# Shaping a nanobody against a DUF1737 protein

The target is a bacterial DUF1737 domain-containing protein.

Target sequence: MNEKQRVYRFLTGVDDATFCHRVTEALSKGWELHGSPSYAYDAEARVMKCGQAVTKLVEPFEYSRDVVLGEL

Starting nanobody, numbered sequentially along the chain: QVQLQESGGGLVQAGGSLRLSCKASGIELSSFFSTWYRQAPGKERELVALITTSGKTYTVDSVKGRFTISRDNVQNTVYLEMNNLKPEDTAVYYCNAISDDDDEDYWGQGTQVTVSS

Here is the predicted structure of the unmutated complex.
């Protein structure tokens, strides 16, 4: 029996409610929070950015760089 | 090449209505969080409304009940229906699309909305 496979996303976005909704939608699809959020200044865009790692256990598949992680 | 093109802005009297459109090319908006932002002169850009990849919507309290965001996946277009417009809604409105997976973040050039009293 194959063990489940863990996949990872690092969600990022501007510091407004949009980021909260992106993280919440990921949680509703079975992703779990991993670690503390991050908060940093994006000097090029001149705005604060939020980050949050999330992980999910999925049925094993053959990974490639073309996989759309948000659809697992 | 990815492009977001806003349209539908203009001058309108208080109490009036406008419908903004944001047509995308080079991406499929159904795979993106689509957002309307606005920026009035001398103010910071602020979130107005968003629609998630699954089609759920959120609008900020200041426009709740007056503005509605929607997406037409066939036309690859996001809309902002603005009703009961007030002078404080005067701003440049920007369409934004952001991908969860690829850190892609696209912006339109903006469309001016002016609400006269």
């Amino acid at each position: 029996m194959n063990e489940k496979q863990r996949v990872y996303r690092f969600l990022t976005g501007v510091d407004d409610a949009t980021f909260c909704h992106r993280v919440t939608e990921a949680l509703s699809k079975g992703w779990e929070l991993h670690g503390s959020p991050s908060y940093a200044y994006d000097a090029e865009a001149r705005v604060m950015k939020c980050g949050q790692a999330v992980t999910k256990l999925v049925e094993p598949f053959e990974y490639s760089r073309d996989v759309v992680l948000g659809e697992l | 090449q990815v492009q977001l093109q806003e349209s539908g802005g203009g001058l309108v009297q208080a109490g009036g209505s406008l419908r903004l459109s944001c047509k995308a090319s080079g991406i499929e908006l159904s795979s993106f969080f689509s957002t309307w932002y606005r920026q009035a002169p001398g103010k910071e850009r602020e979130l107005v409304a968003l629609i998630t990849t699954s089609g759920k919507t959120y609008t900020v309290d200041s426009v709740k009940g007056r503005f509605t965001i929607s997406r037409d996946n066939v036309q690859n277009t996001v809309y902002l229906e603005m009703n009961n417009l007030k002078p404080e809604d005067t701003a440049v409105y920007y369409c934004n699309a952001i991908s969860d997976d690829d850190d892609e973040d696209y912006w339109g050039q903006g469309t001016q909305v002016t609400v006269s009293s």

All structures and binding effects described here are computed, and however plausible they look, none has been measured.

## CDR2 and its neighbours on the target helix

Q: The binder's Thr52 and Ser54, in CDR2, both hydrogen-bond to target Glu25. What do Thr52→Ser and Ser54→Leu do?

A: Predicted binding is stronger, and this becomes the working design. Ser52 keeps its hydrogen bond, while Leu54 keeps a backbone bond and rests against target Glu25 and Lys29. Leucine may help by covering the hydrocarbon stems of these charged residues.

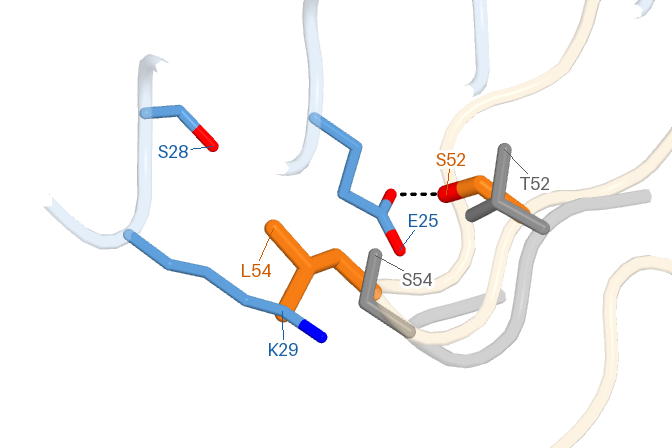
Thr52→Ser and Ser54→Leu beside target Glu25, Ser28 and Lys29, with old side chains gray, new ones orange and target residues blue. Here and below, any dashes link polar atoms that lie close in one sampled model; the description keeps to bonds found in a majority of the models.

Q: Binder Thr35 in CDR1 grazes target Thr18, and Ile98 in CDR3 lies against target Arg22. How do Thr35→Arg and Ile98→Met fare?

A: The modelled interaction gets weaker, so neither is kept. Both new residues reach target Thr18, arginine with a hydrogen bond, but the binder's framework Tyr37 loses its packing against target Asp16. The longer side chains may crowd the interface.

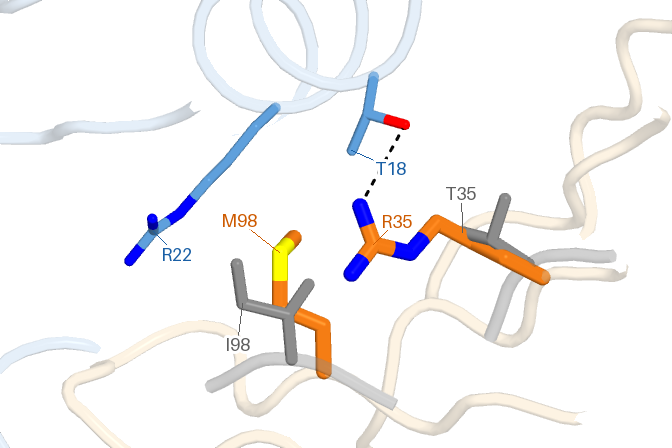
Thr35→Arg and Ile98→Met near target Thr18 and Arg22.

Q: Leu50 in CDR2 covers target Thr18 and His21, while Asp100 in CDR3 forms a salt bridge with target Arg9. What follows from Leu50→Thr and Asp100→Tyr?

A: The pair is disfavored by the calculation and dropped. No reliable binding arrangement emerges, though losing both hydrophobic surface and a charge pair is a plausible cause.

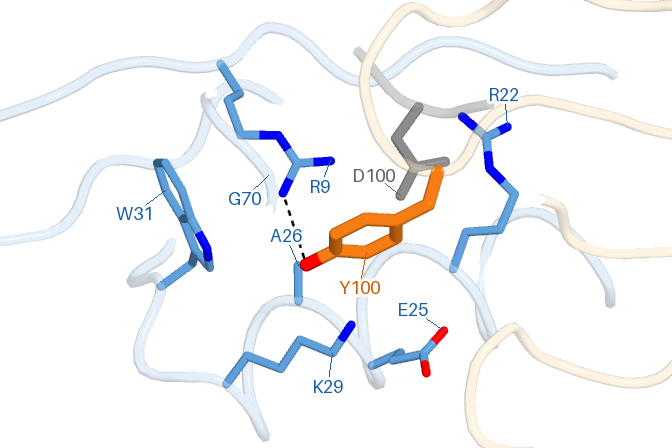
Asp100→Tyr among target residues including Arg9, Arg22 and Lys29.

Q: Phe33 in CDR1 touches target His21, Arg22 and Glu25, and binder Leu54 meets target Glu25 and Lys29. What about Phe33→Pro with Leu54→Glu?

A: Predicted binding is much weaker, and the working design stands. The new contacts are uncertain. Proline removes a broad aromatic surface, and glutamate could repel target Glu25.

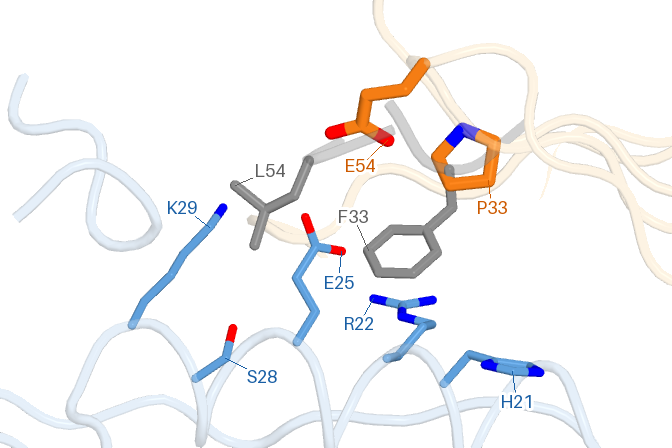
Phe33→Pro and Leu54→Glu near target His21, Arg22, Glu25 and Lys29.

Q: Binder Leu50 contacts target Thr18 and His21, and binder Leu54 contacts target Glu25 and Lys29. How do Leu50→Trp and Leu54→Val compare?

A: The modelled interaction weakens, so both leucines stay. The variant cannot be placed reliably; tryptophan may be too bulky, or valine too short.

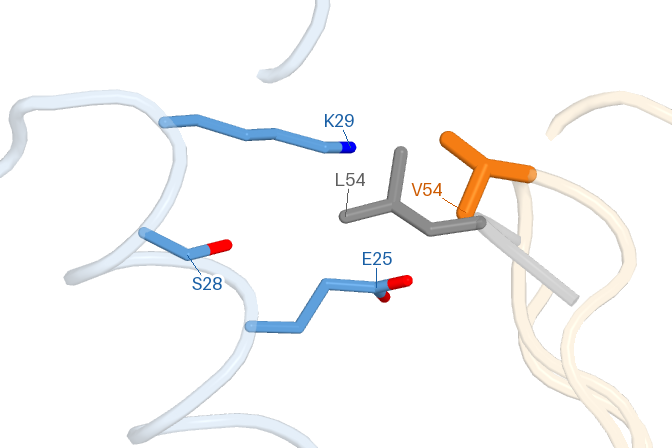
Leu54→Val beside target Glu25, Ser28 and Lys29.

Q: Binder Phe33 and Leu54 lie along the target helix between His21 and Lys29, and binder Thr35 brushes target Thr18. What comes of Phe33→Asp, Thr35→Leu and Leu54→Asn?

A: The set is strongly disfavored by the calculation and discarded. Its contacts cannot be read with confidence, but replacing two hydrophobic contact residues with small polar ones probably costs packing.

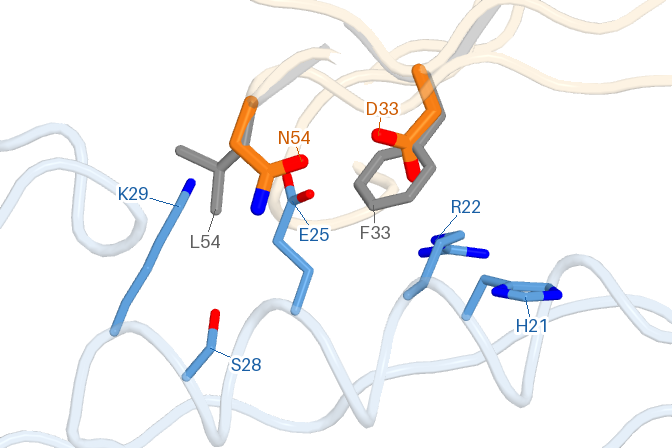
Phe33→Asp and Leu54→Asn, laid onto the earlier design's pose, near target His21, Arg22, Glu25 and Lys29.

## The rim and the central contacts

Q: Neither Lys56 in CDR2 nor Asp105 in CDR3 touches the target consistently. What happens with Lys56→Val and Asp105→Glu?

A: The modelled interaction gets stronger, and both join the working design. Neither new residue makes a lasting contact. Elsewhere, binder Leu47 gains packing with target Asp16, and binder Asp100 with target Gly70, so the effect may be indirect.

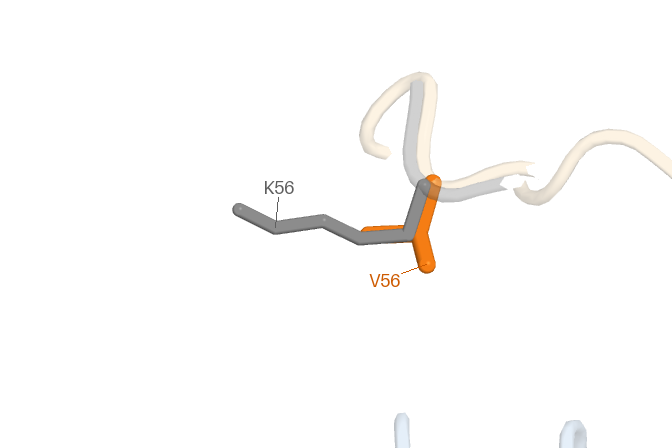
Lys56→Val, with no target residue close enough to draw.

Q: Binder Leu50 sits against target Thr18 and His21, while Asp103 in CDR3 has no regular partner. What do Leu50→Phe and Asp103→Gly bring?

A: Predicted binding is weaker, and the pair is set aside. Phe50 touches the same residues and Gly103 skims target Arg22, but binder Asp102 loses its salt bridge to that arginine, and binder Asp100 leaves target Gly70. Glycine may loosen CDR3.

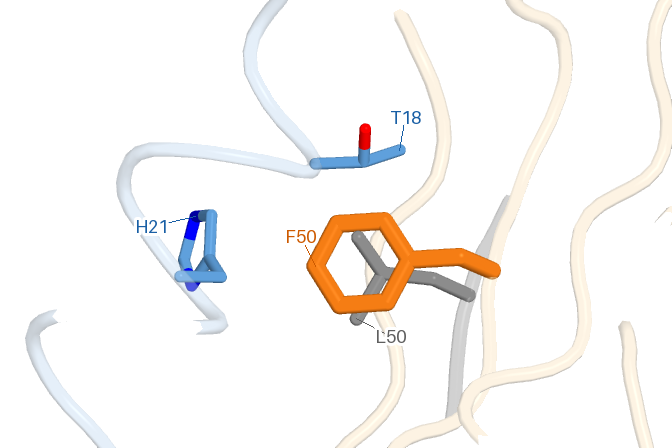
Leu50→Phe beside target Thr18 and His21.

Q: Binder Ser52 hydrogen-bonds to target Glu25. Binder Asp102 touches target Leu11 and forms salt bridges with target Arg9 and Arg22. How do Ser52→Asp and Asp102→Asn fare?

A: The modelled interaction gets much weaker, so neither is adopted. Asp52 puts a negative charge beside target Glu25, and Asn102 holds none of the old contacts. Repulsion is a likely cause, possibly compounded by the lost salt bridges.

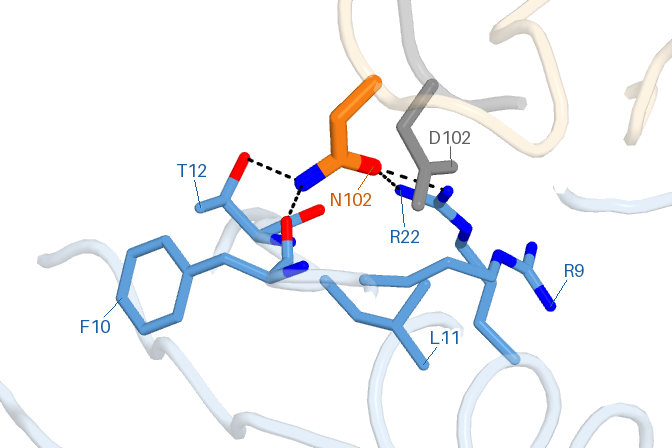
Asp102→Asn near target Arg9, Leu11 and Arg22.

Q: Phe32 and Ser34 in CDR1 make no lasting target contact, and binder Leu50 still meets target Thr18 and His21. What results from Phe32→Val, Ser34→Gly and Leu50→Phe?

A: The trio is favored by the calculation and carried forward. Phe50 spans target Ala17, Thr18 and His21, and binder Asp103 gains a salt bridge to target Arg9, although some packing is lost elsewhere. Since Phe50 also appears in a disfavored pair, the accompanying substitutions seem to matter; the smaller CDR1 residues may let the ring settle.

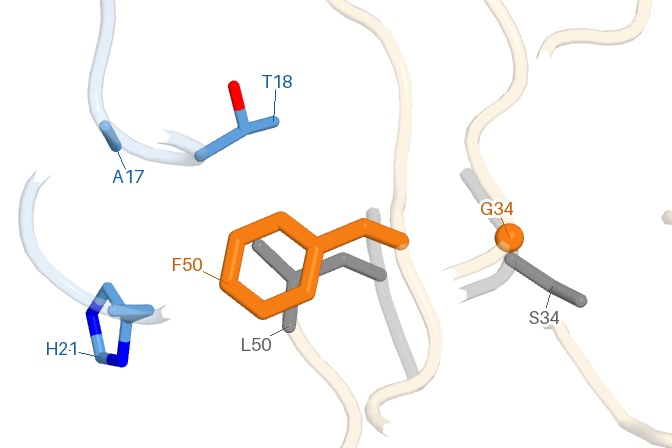
Leu50→Phe and Ser34→Gly near target Ala17, Thr18 and His21.

## CDR3 and the target's strand and tail

Q: Binder Ser52 hydrogen-bonds to target Glu25. Binder Asp100 now forms salt bridges with target Arg9 and Lys29 and a backbone bond with target Gly70. What about Ser52→Asn and Asp100→Asn?

A: Predicted binding weakens, leaving the working design unchanged. Asn52 touches target Glu25 without a hydrogen bond, and Asn100 bonds to the target's Gly70 backbone but, being neutral, forms no salt bridges. Either loss could explain the result.

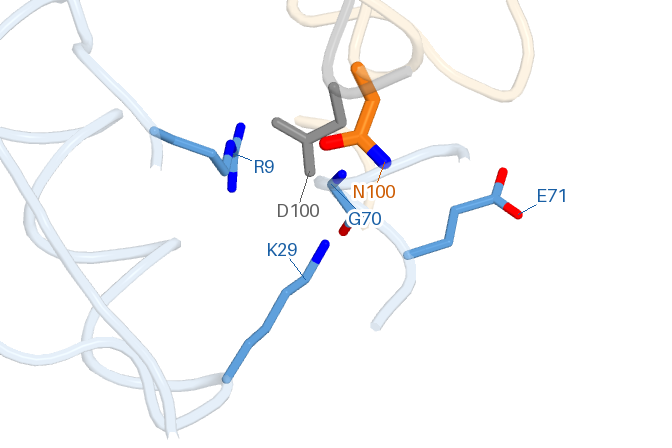
Asp100→Asn among target Arg9, Lys29, Gly70 and Glu71.

Q: Ser31 in CDR1 has no stable target partner, and in the current working design neither does Asp102. What do Ser31→Thr and Asp102→Asn do?

A: The modelled interaction strengthens, and both are kept. Neither engages the target, but backbone hydrogen bonds appear from binder Asp100 to target Arg9 and from binder Asp101 to target Gly70, suggesting a better-seated CDR3. This points toward Asp52 as the earlier problem, though Asp102 had salt bridges to lose in that trial.

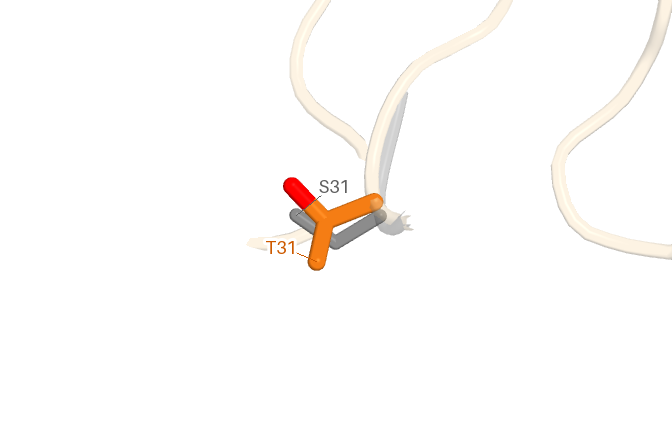
Ser31→Thr, with no target residue near enough to show.

Q: Binder Phe50 contacts target Thr18 and His21. Binder Asp101 touches target Val68, bonds to the target's Gly70 backbone and sits near the like charge of target Glu71. How do Phe50→Met and Asp101→Glu compare?

A: Predicted binding is about the same, and the working design stays. Met50 covers the same residues. Glu101 adds packing against target Glu71 but retains the negative charge, so the chemistry probably changes too little to matter.

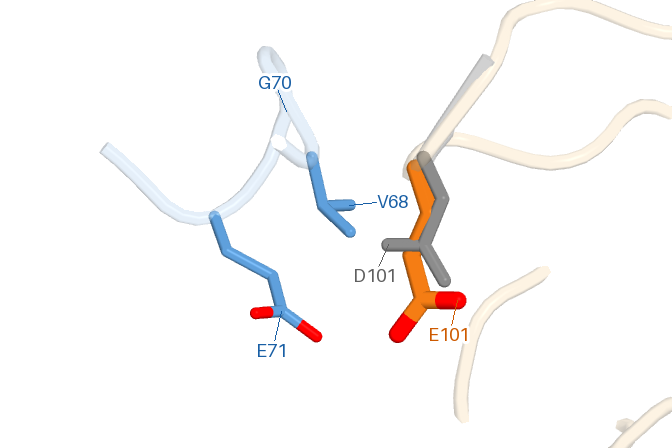
Asp101→Glu beside target Val68, Gly70 and Glu71.

## Aromatic contacts along the helix

Q: Binder Phe33 rests on target His21, Arg22 and Glu25, and binder Leu54 on target Glu25 and Lys29. What follows from Phe33→Leu and Leu54→Gly?

A: The calculation strongly disfavors the pair, which is dropped. Leu33 reaches only target Thr18, and Gly54 loses contact. Binder Ser52 and Thr53 also lose hydrogen bonds, suggesting that the larger side chains help hold CDR2 against the helix.

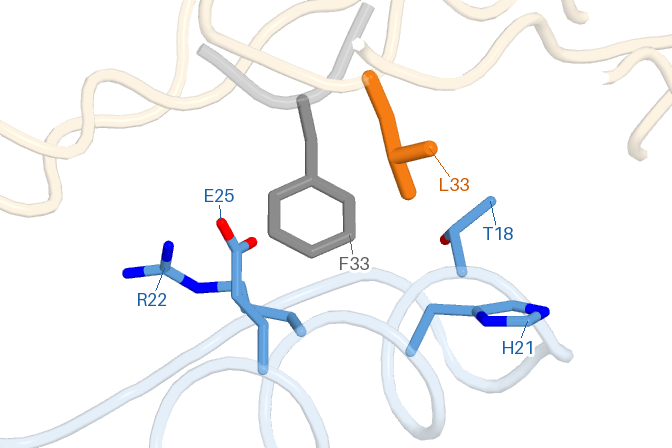
Phe33→Leu near target Thr18, His21, Arg22 and Glu25.

Q: Tyr58 in CDR2 touches target Ala17, while binder Asp101 meets target Val68 and Gly70, close to the target's acidic Glu71. What comes of Tyr58→Phe and Asp101→Leu?

A: Predicted binding is stronger, and both enter the working design. Phe58 covers target Ala17, Thr18 and His21. Leu101 keeps the backbone bond to target Gly70 and lies against target Val68 and Glu71. Broader packing and relief of charge repulsion may both contribute.

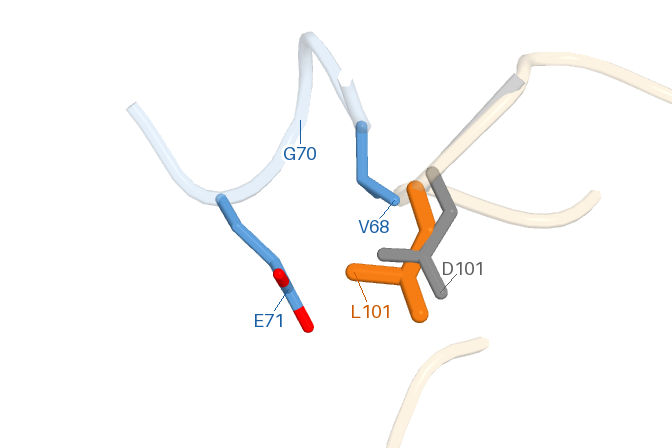
Asp101→Leu beside target Val68, Gly70 and Glu71.

Q: Binder Thr53 hydrogen-bonds to target Glu25 and Lys29, binder Leu54 leans on both, and binder Phe58 covers target Ala17, Thr18 and His21. What about Thr53→Gly, Leu54→Phe and Phe58→Leu?

A: The modelled interaction gets weaker, so none is kept. Phe54 preserves the leucine's contacts, but Gly53 only grazes target Glu25, and Leu58 scarcely reaches target His21. Lost hydrogen bonds and reduced packing are the likely costs.

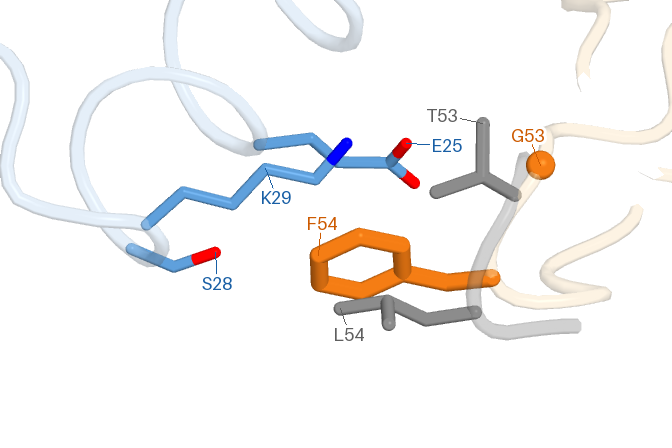
Thr53→Gly and Leu54→Phe beside target Glu25, Ser28 and Lys29.

Q: Binder Phe33 lies against target Arg22 and Glu25, and binder Thr53 bonds to target Glu25 and Lys29. How do Phe33→Leu and Thr53→Asp fare?

A: Predicted binding is far weaker, and both are rejected. Leu33 again touches only target Thr18, while Asp53 trades hydrogen bonds for a like charge near target Glu25. Poorer packing and repulsion probably combine.

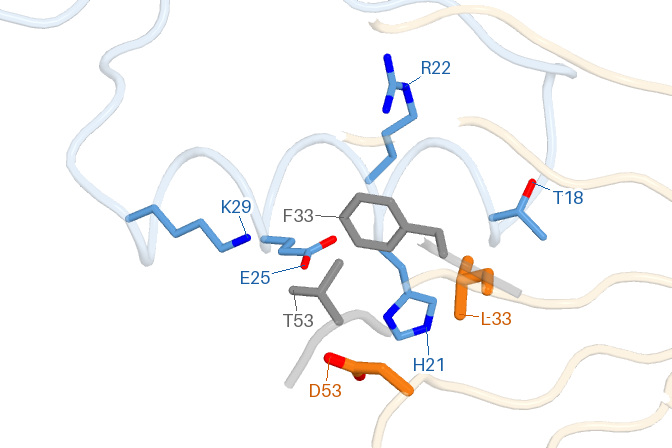
Phe33→Leu and Thr53→Asp near target Thr18, Arg22, Glu25 and Lys29.

## The whole interface

The best design carries Ser31→Thr, Phe32→Val, Ser34→Gly, Leu50→Phe, Thr52→Ser, Ser54→Leu, Lys56→Val, Tyr58→Phe, Asp101→Leu, Asp102→Asn and Asp105→Glu. Its predicted binding is much stronger than the starting nanobody's, and its interface is modelled with confidence.

Final sequence: QVQLQESGGGLVQAGGSLRLSCKASGIELSTVFGTWYRQAPGKERELVAFISTLGVTFTVDSVKGRFTISRDNVQNTVYLEMNNLKPEDTAVYYCNAISDLNDEEYWGQGTQVTVSS

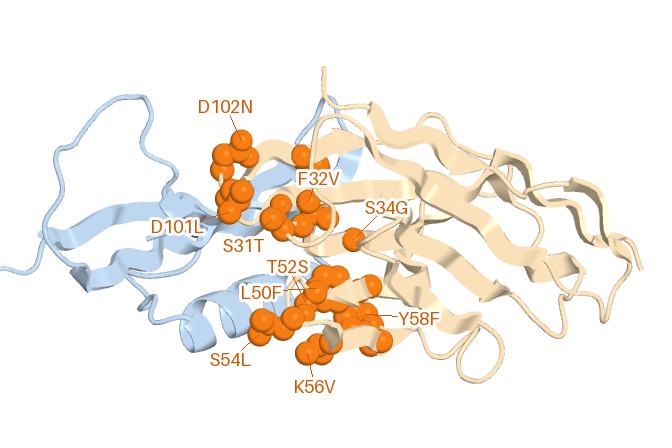
The final complex, with the target pale blue, the binder pale orange and side chains that differ from the start as orange spheres.

Because substitutions come in groups, preferences at single positions remain inferences. Along the target helix from Ala17 to Glu25, the predictions favor broad hydrophobic cover: phenylalanine at binder positions 33 and 58, and phenylalanine or perhaps methionine at 50. Beside these, the binder's framework Tyr37 and Leu47 meet target Asp16. Around target Glu25 and Lys29, the favored binder residues are the small hydroxyl-bearing Ser52 and Thr53, flanked by hydrophobic Leu54.

In CDR3, the predictions favor aspartates at 100 and 103 facing target Arg9, with the former also reaching target Lys29. At binder position 101 they favor an uncharged leucine against target Val68 and Glu71, its backbone bonded to target Gly70.

The calculations argue most strongly against replacing binder Phe33 or placing an acid at binder position 52, 53 or 54, next to target Glu25. Every variant that does either has much weaker predicted binding.